The target was the DUF3189 domain-containing protein from Proteinivoraceae.

Target sequence: MKIFYYCYGGAHSSVIAAALHLEKISYPLNYQEILDFPYFDGNNPKGKGLPIFLGKDIKGNEIYFVGYGKNKEMIVKLLKSFLKIHGIKDEEYLFVNALERIDWRVKLGGFLSKALNFKKIGSRFTALGIVLSGPQIKKTVEKVKNLSDHELNLD

Starting binder sequence: QTIEEKYEELFEDLKKDLAKKKEKALKKAKKDGDEDDVEEVLEDFMEDVEQLKSIMFQLEKRFMAPQ

Computed backbone of the complex, before any changes:
């Protein structure tokens, strides 16, 4: 199965959700481990809308993360339509919202980093917000790992 | 229908969706009478179309390449 964790930027909650799914980072979330994790608080190296393959889980599921930015509806439609064009059935993939409620520290960190160019301070607020959101992210990852074949698309 | 034709149809459909999204912002900018805002909306639309083209090209490349 192809599993796409998504968030707005493709740099925070979706990256951490994918990393937790693959057991590449610890739970409970460690602030310094998150700050040091590749892709965290960086732009998606290929740009928003392009899924990044992070690895396969023990069941062989392909784990991706993706940011949708300001064009969520377009990005989701593009990815689903592209999979359909290539013969990937709806039951063979999932799009998962990595974090439904964005902590205000993540929002403030993004603002400080991009609008005011205070990237180090912004990254620290973002990382703190993600650590505090850890139980929500973990719960989402556990649900995805335990999903039945009847629940192929959460979007 | 060929793979290339399916890609073209998808591109045109998504480009139309982007244009609809920008139409609302364009009406607002014109109502406010700010020509700089009109230009910004049009530039933003063109950037979104270029982003769409880039994503589709890279998705095709990754799916067609052995990994």
């Amino acid at each position: 199965m192809k599993i796409f964790y998504y968030c707005y930027g493709g740099a925070h909650s979706s990256v951490i959700a994918a990393a937790l799914h693959l057991e590449k980072i610890s739970y409970p979330l460690n602030y310094q481990e998150i700050l040091d994790f590749p892709y965290f608080d960086g732009n998606n190296p290929k740009g928003k809308g392009l899924p990044i393959f992070l690895g396969k889980d023990i069941k062989g599921n392909e784990i991706y993360f993706v940011g949708y930015g300001k064009n969520k509806e377009m990005i989701v439609k593009l990815l689903k339509s592209f999979l359909k064009i290539h013969g990937i059935k709806d039951e063979e993939y999932l799009f998962v919202n990595a974090l439904e409620r964005i902590d205000w520290r993540v929002k403030l960190g993004g603002f400080l980093s991009k609008a005011l160019n205070f990237k180090k301070i912004g990254s620290r607020f973002t990382a703190l917000g993600i650590v505090l959101s850890g139980p929500q992210i973990k719960k989402t990852v556990e649900k995805v790992k335990n999903l039945s074949d009847h629940e192929l698309n959460l979007d | 229908q060929t793979i290339e034709e399916k890609y073209e149809e998808l591109f045109e459909d998504l480009k139309k969706d982007l244009a609809k999204k920008k139409e609302k912002a364009l009406k607002k900018a014109k109502k406010d009478g700010d020509e700089d805002d009109v230009e910004e909306v049009l530039e933003d639309f063109m950037e979104d179309v270029e982003q769409l083209k880039s994503i589709m090209f890279q998705l095709e490349k990754r799916f067609m390449a052995p990994q």

Every structure and every verdict on binding here came from a prediction, and none from a measurement.

The first mutant, p.Leu10Ile with p.Leu59Phe, yielded a binder predicted to grip the target less firmly than the incumbent, the starting design. Both binder leucines had rested against target Leu78, and neither replacement did, although Phe59 reached target Pro51. Since the side chains stayed hydrophobic, the cost probably lay in their shape.

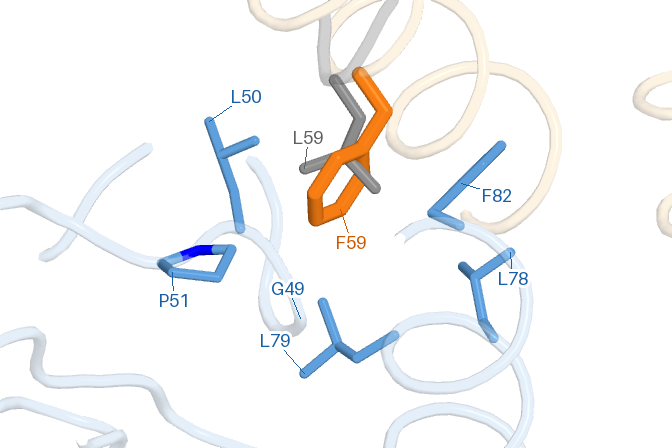
Close-up of p.Leu59Phe near target Leu50, Pro51, Leu78, Leu79 and Phe82, with the old side chain gray, the new one orange and target residues blue. Throughout, dashed lines are the polar contacts of just the one model drawn; only those that persist from model to model count as bonds in the text.

Following p.Tyr7His and p.Glu60Asp, the binder was predicted to bind about as strongly as before. In the binder's first helix, His7 kept the tyrosine's hydrogen bond to target His86 and still lay against target Phe82 and Ile85, so a smaller polar ring seemed adequate. Asp60, like the glutamate, only grazed target Phe82.

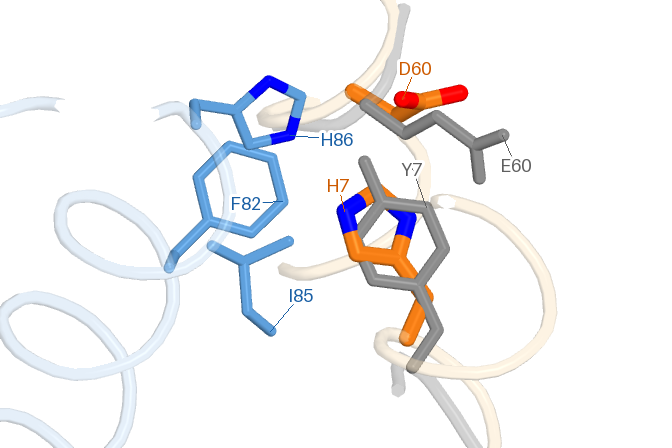
The changes p.Tyr7His and p.Glu60Asp beside target Phe82, Ile85 and His86.

Together, p.Tyr7Thr, p.Arg62Tyr and p.Phe63His were roughly binding-neutral in the model. The binder gave up Tyr7's ring contacts and hydrogen bond, Arg62's hydrogen bond to the backbone of target Pro51, and Phe63's contacts with target Phe82 and His86. However, binder Met64 settled against target Phe4, Phe82 and Leu83, which may have compensated.

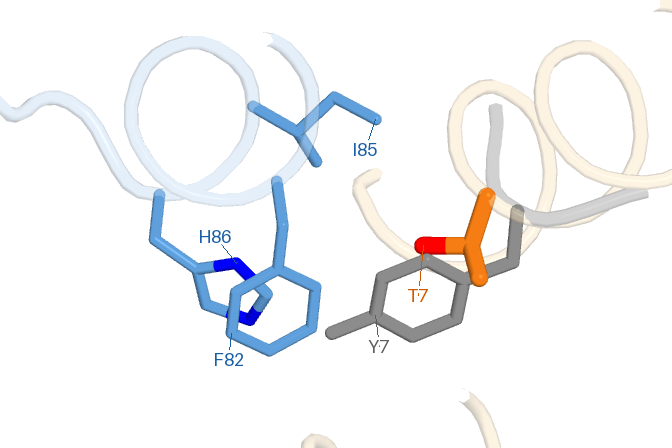
The change p.Tyr7Thr with target Phe82, Ile85 and His86.

Combining p.Asp17Leu, p.Leu18Phe and p.Phe63Val yielded a looser predicted grip than the incumbent's. Leucine could not reproduce Asp17's salt bridge to target Lys77, and binder Asp13 lost its bridge to that lysine too. Phe18 added a contact with target Asn71, and Val63 found target Lys2 and Tyr64, but these apparently did not repay the lost charge pairing.

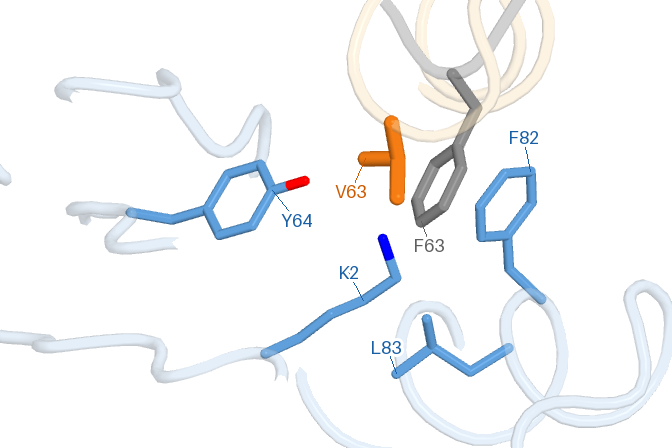
The change p.Phe63Val near target Lys2, Tyr64, Phe82 and Leu83, with the old binder laid onto the new pose.

After p.Asp48Tyr and p.Glu60Ala, the binder was expected to bind far more weakly, and it could not be placed reliably on the target. Asp48, in the binder's second helix, had formed a salt bridge with target Lys70 and a hydrogen bond with target Asn71. Glu60 had contributed little contact, so putting a bulky, uncharged ring at position 48 was the likelier cause.

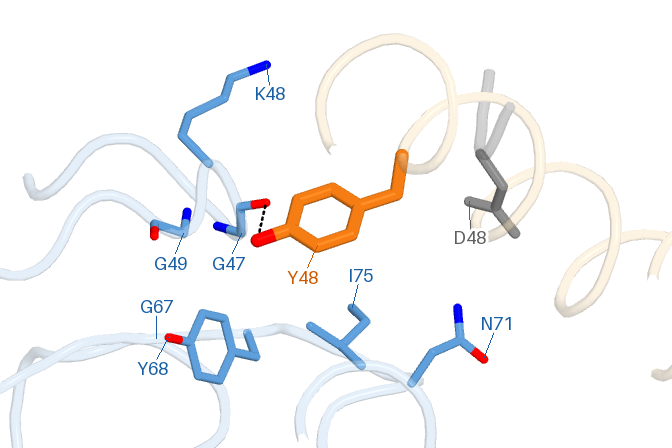
The change p.Asp48Tyr among target Lys48, Gly49, Tyr68, Asn71 and Ile75.

The changes p.Asp48Pro, p.Leu59Thr and p.Glu60Leu hindered predicted binding. Pro48 offered no charge to target Lys70, and proline tends to disrupt helices. The binder shifted, bringing Thr59 against target Phe4, Leu79 and Phe95, and Leu60 against target Phe82 and His86. Binder Asp13 and Leu14 came away from target Lys77, so the new contacts arrived at the expense of established ones.

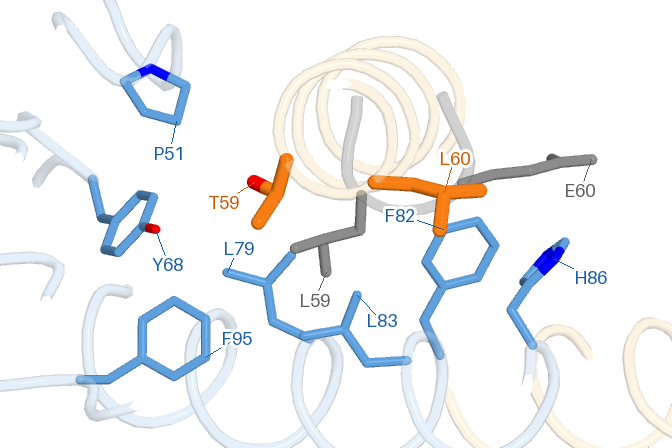
The changes p.Leu59Thr and p.Glu60Leu near target Leu79, Phe82, His86 and Phe95, with the old binder laid onto the new pose.

A mutant carrying p.Lys6Gln, p.Met56Ile and p.Arg62Asp was predicted to grip about as firmly as the incumbent. Gln6 still leaned on target Ile85, and Ile56 took over the methionine's contact with target Leu78. Asp62 dropped the hydrogen bond to the backbone of target Pro51, and binder Leu10 slipped off target Leu78, suggesting that neither contact was essential on its own.

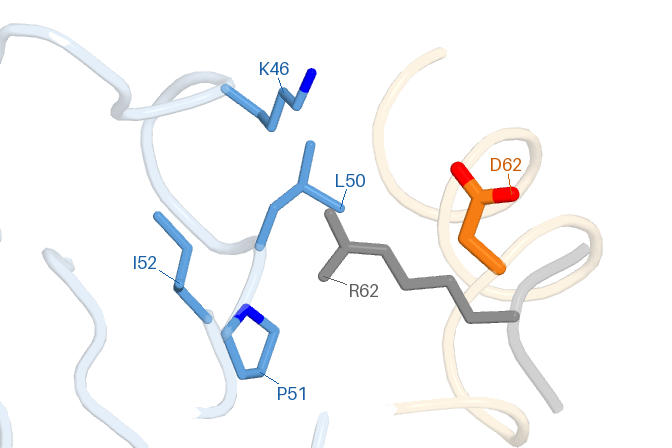
The change p.Arg62Asp near target Lys46, Leu50, Pro51 and Ile52.

Following p.Ser54Arg, p.Ala65Ile and p.Pro66Val, the binder was predicted to bind more strongly, and this mutant became the incumbent. Position 54 lay in the binder's second helix, and positions 65 and 66 in its C-terminal tail. None held a consistent contact with the target before or after, so the contacts did not explain the gain.

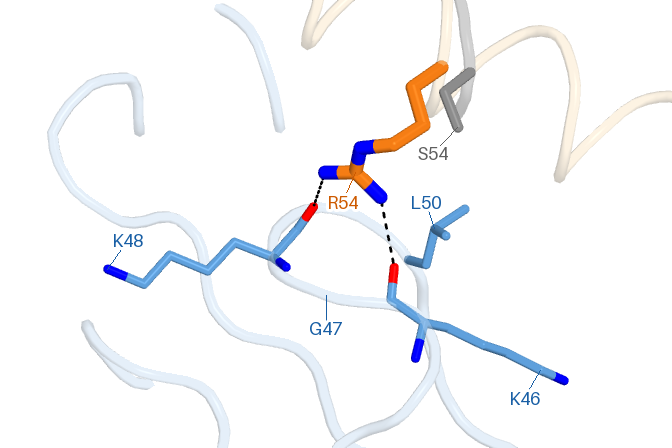
The change p.Ser54Arg with target Lys46, Gly47, Lys48 and Leu50.

For this new incumbent, p.Leu14Ile with p.Asp44Tyr hindered modelled binding. Ile14 kept the leucine's contacts with target Lys77 and Leu78 and also touched target Met74. Tyr44, however, merely brushed target Lys70, where the aspartate had made a salt bridge, and binder Lys21 lost its hydrogen bond to target Asn71. Those polar losses were the more plausible explanation.

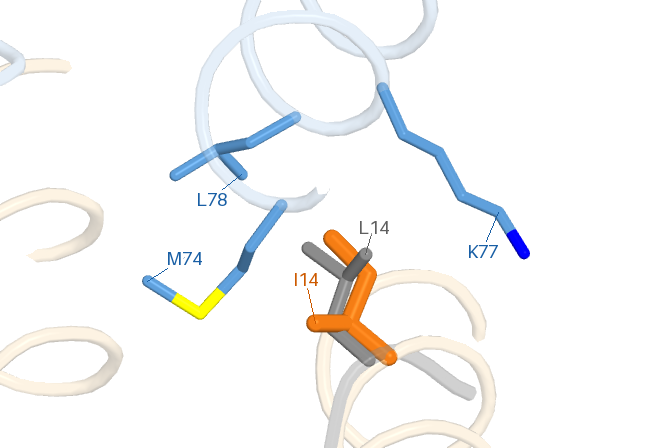
The change p.Leu14Ile against target Met74, Lys77 and Leu78.

The pair p.Leu10Trp and p.Gln51Glu yielded a binder expected to hold the target less firmly than the incumbent. Trp10 retained the leucine's contacts, reached target Phe82 and hydrogen-bonded to the backbone of target Leu78. Yet binder Met56 and Leu59 left that leucine, and binder Leu52 left target Met74, as though the large ring had wedged the second helix away. Glu51 also lacked the glutamine's hydrogen bond to target Asn71.

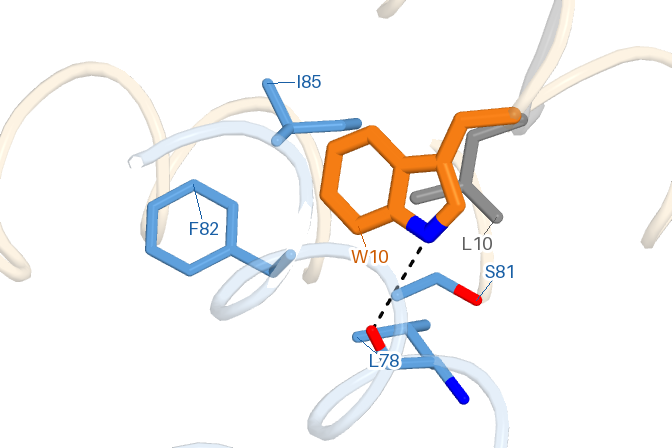
The change p.Leu10Trp against target Leu78, Ser81, Phe82 and Ile85.

With p.Lys6Glu, p.Leu10Arg and p.Arg54Glu, predicted binding became far weaker, and no trustworthy arrangement of the complex emerged. Binder Leu10 had nestled among target Leu78, Ser81 and Ile85, a largely nonpolar patch where burying a charge would be costly. The charge reversals may also have mattered, since binder Lys6 had touched target Ile85 and Arg54 had arrived with the earlier gain.

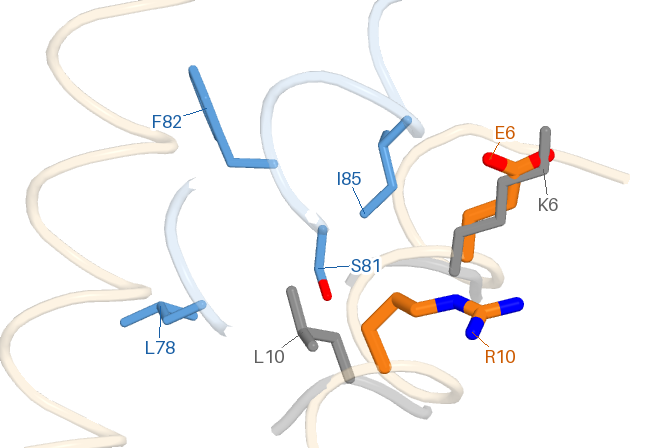
The changes p.Leu10Arg and p.Lys6Glu near target Leu78, Ser81, Phe82 and Ile85.

The combination of p.Leu10His, p.Glu47Phe and p.Arg54Lys greatly hindered predicted binding, again leaving the binder's position uncertain. Binder Glu47 had only skimmed target Lys70, and position 54 kept its positive charge. Suspicion therefore fell mainly on the polar histidine, which replaced a leucine well suited to the target's hydrophobic surface.

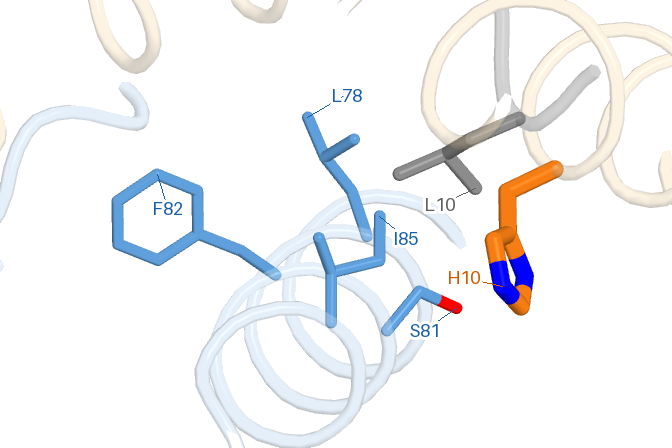
The change p.Leu10His near target Leu78, Ser81, Phe82 and Ile85.

Introducing p.Gln51Met, p.Met56Gly and p.Arg62Glu yielded a far looser predicted grip than the incumbent's. Met51 traded a hydrogen bond to target Asn71 for packing against that residue and target Ile75. Glu62 removed a positive charge near target Lys46 but lost the bond to target Pro51, a loss tolerated earlier. Gly56 seemed the likeliest culprit, because it left no side chain to cover target Leu78, and glycine destabilizes helices.

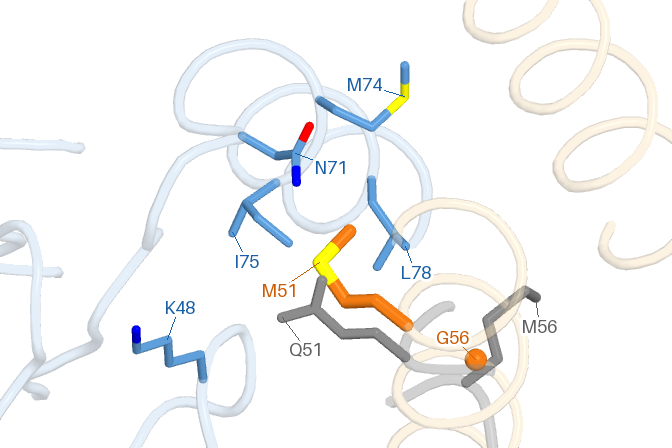
The changes p.Gln51Met and p.Met56Gly near target Asn71, Met74, Ile75 and Leu78.

Following p.Asp13Glu, p.Gln51Arg and p.Glu60Tyr, modelled binding stayed about as strong as before. Glu13 preserved the salt bridge to target Lys77, so either acid appeared to serve. Arg51 gave up the hydrogen bond to target Asn71 at no evident cost, and Tyr60 found no lasting partner on the target.

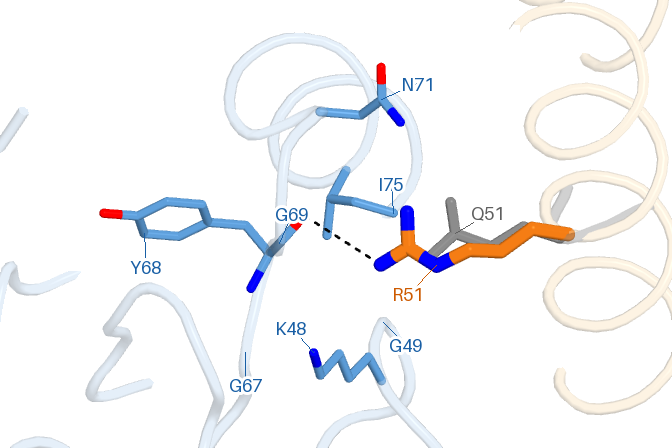
The change p.Gln51Arg near target Lys48, Tyr68, Asn71 and Ile75.

The changes p.Glu60Val and p.Phe63Lys helped predicted binding, and this mutant became the incumbent. Val60 hardly met target Phe82, while Lys63 abandoned the phenylalanine's contacts with target Phe82 and His86. The new contacts lay further along the tail, where binder Met64 reached target Leu50, and binder Ile65 lay against target Phe4 and made a backbone hydrogen bond to target Lys2. Removing the ring may have freed the tail to settle more favorably.

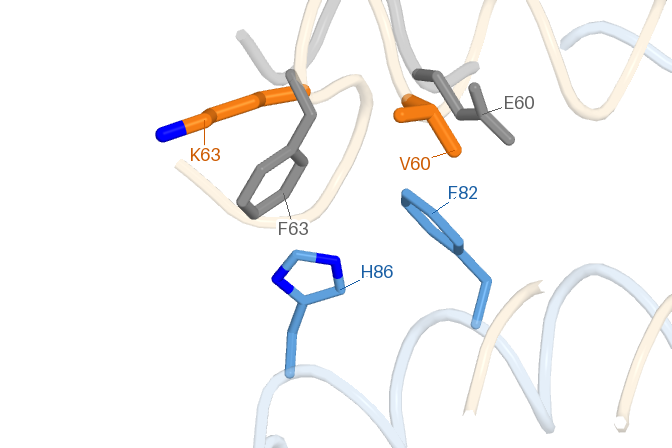
The changes p.Phe63Lys and p.Glu60Val beside target Phe82 and His86.

A mutant with p.Lys6Asn, p.Met56Pro and p.Gln67Val was predicted to grip far less firmly than the incumbent. Asn6 and Pro56 still touched target Ile85 and Leu78, respectively, but proline probably strained the second helix. Binder Leu52 lost target Met74, and binder Leu10 lost target Leu78. At the tail's tip, Val67 lay against target His86 in place of Gln67's backbone hydrogen bond to target Lys2.

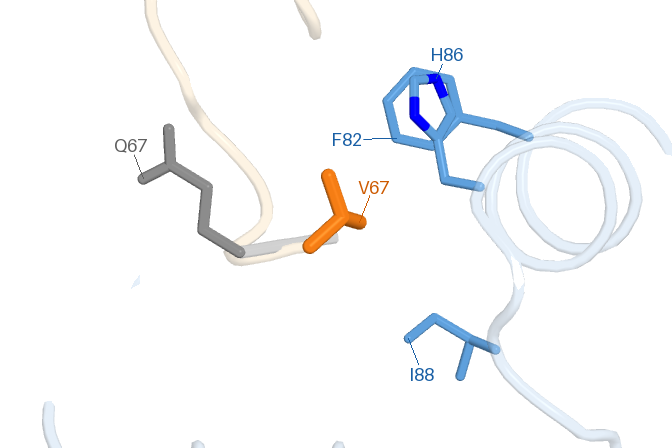
The change p.Gln67Val near target Phe82, His86 and Ile88.

The best design overall carried p.Ser54Arg, p.Glu60Val, p.Phe63Lys, p.Ala65Ile and p.Pro66Val. Its predicted binding was far better than the starting design's, and its interface was modelled with confidence.

Final binder sequence: QTIEEKYEELFEDLKKDLAKKKEKALKKAKKDGDEDDVEEVLEDFMEDVEQLKRIMFQLVKRKMIVQ

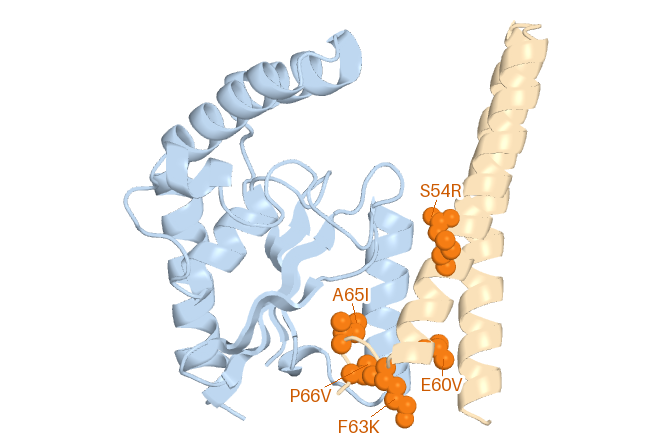
The final complex, with the target pale blue, the binder pale orange and the side chains that differ from the start as orange spheres.

The predictions favored a binder whose two helices laid hydrophobic side chains along target Met74, Leu78, Leu79, Phe82 and Ile85. Binder Leu10, Leu14, Leu18, Leu52, Ile55, Met56 and Leu59 formed this core. Leucine was the safest choice at positions 10 and 59, and position 56 accepted methionine or isoleucine. Tyr7 covered target Phe82, Ile85 and His86, but proved more replaceable.

Beside that core, the predictions favored acids at binder positions 13 and 17, facing target Lys77, and at 44 and 48, facing target Lys70. They also favored a hydrophobic tail, with binder Ile65 and Val66 covering target Phe4, Phe82, Leu83 and Ile88 while the tail's backbone bonded to target Lys2. This arrangement came with Val60 and Lys63, and position 63 needed no aromatic ring.

The choices to avoid were charged, polar or oversized side chains at binder position 10, glycine or proline within the second helix, and uncharged replacements for the salt-bridging aspartates. Because every mutant combined several changes, these preferences remained inferences about individual positions.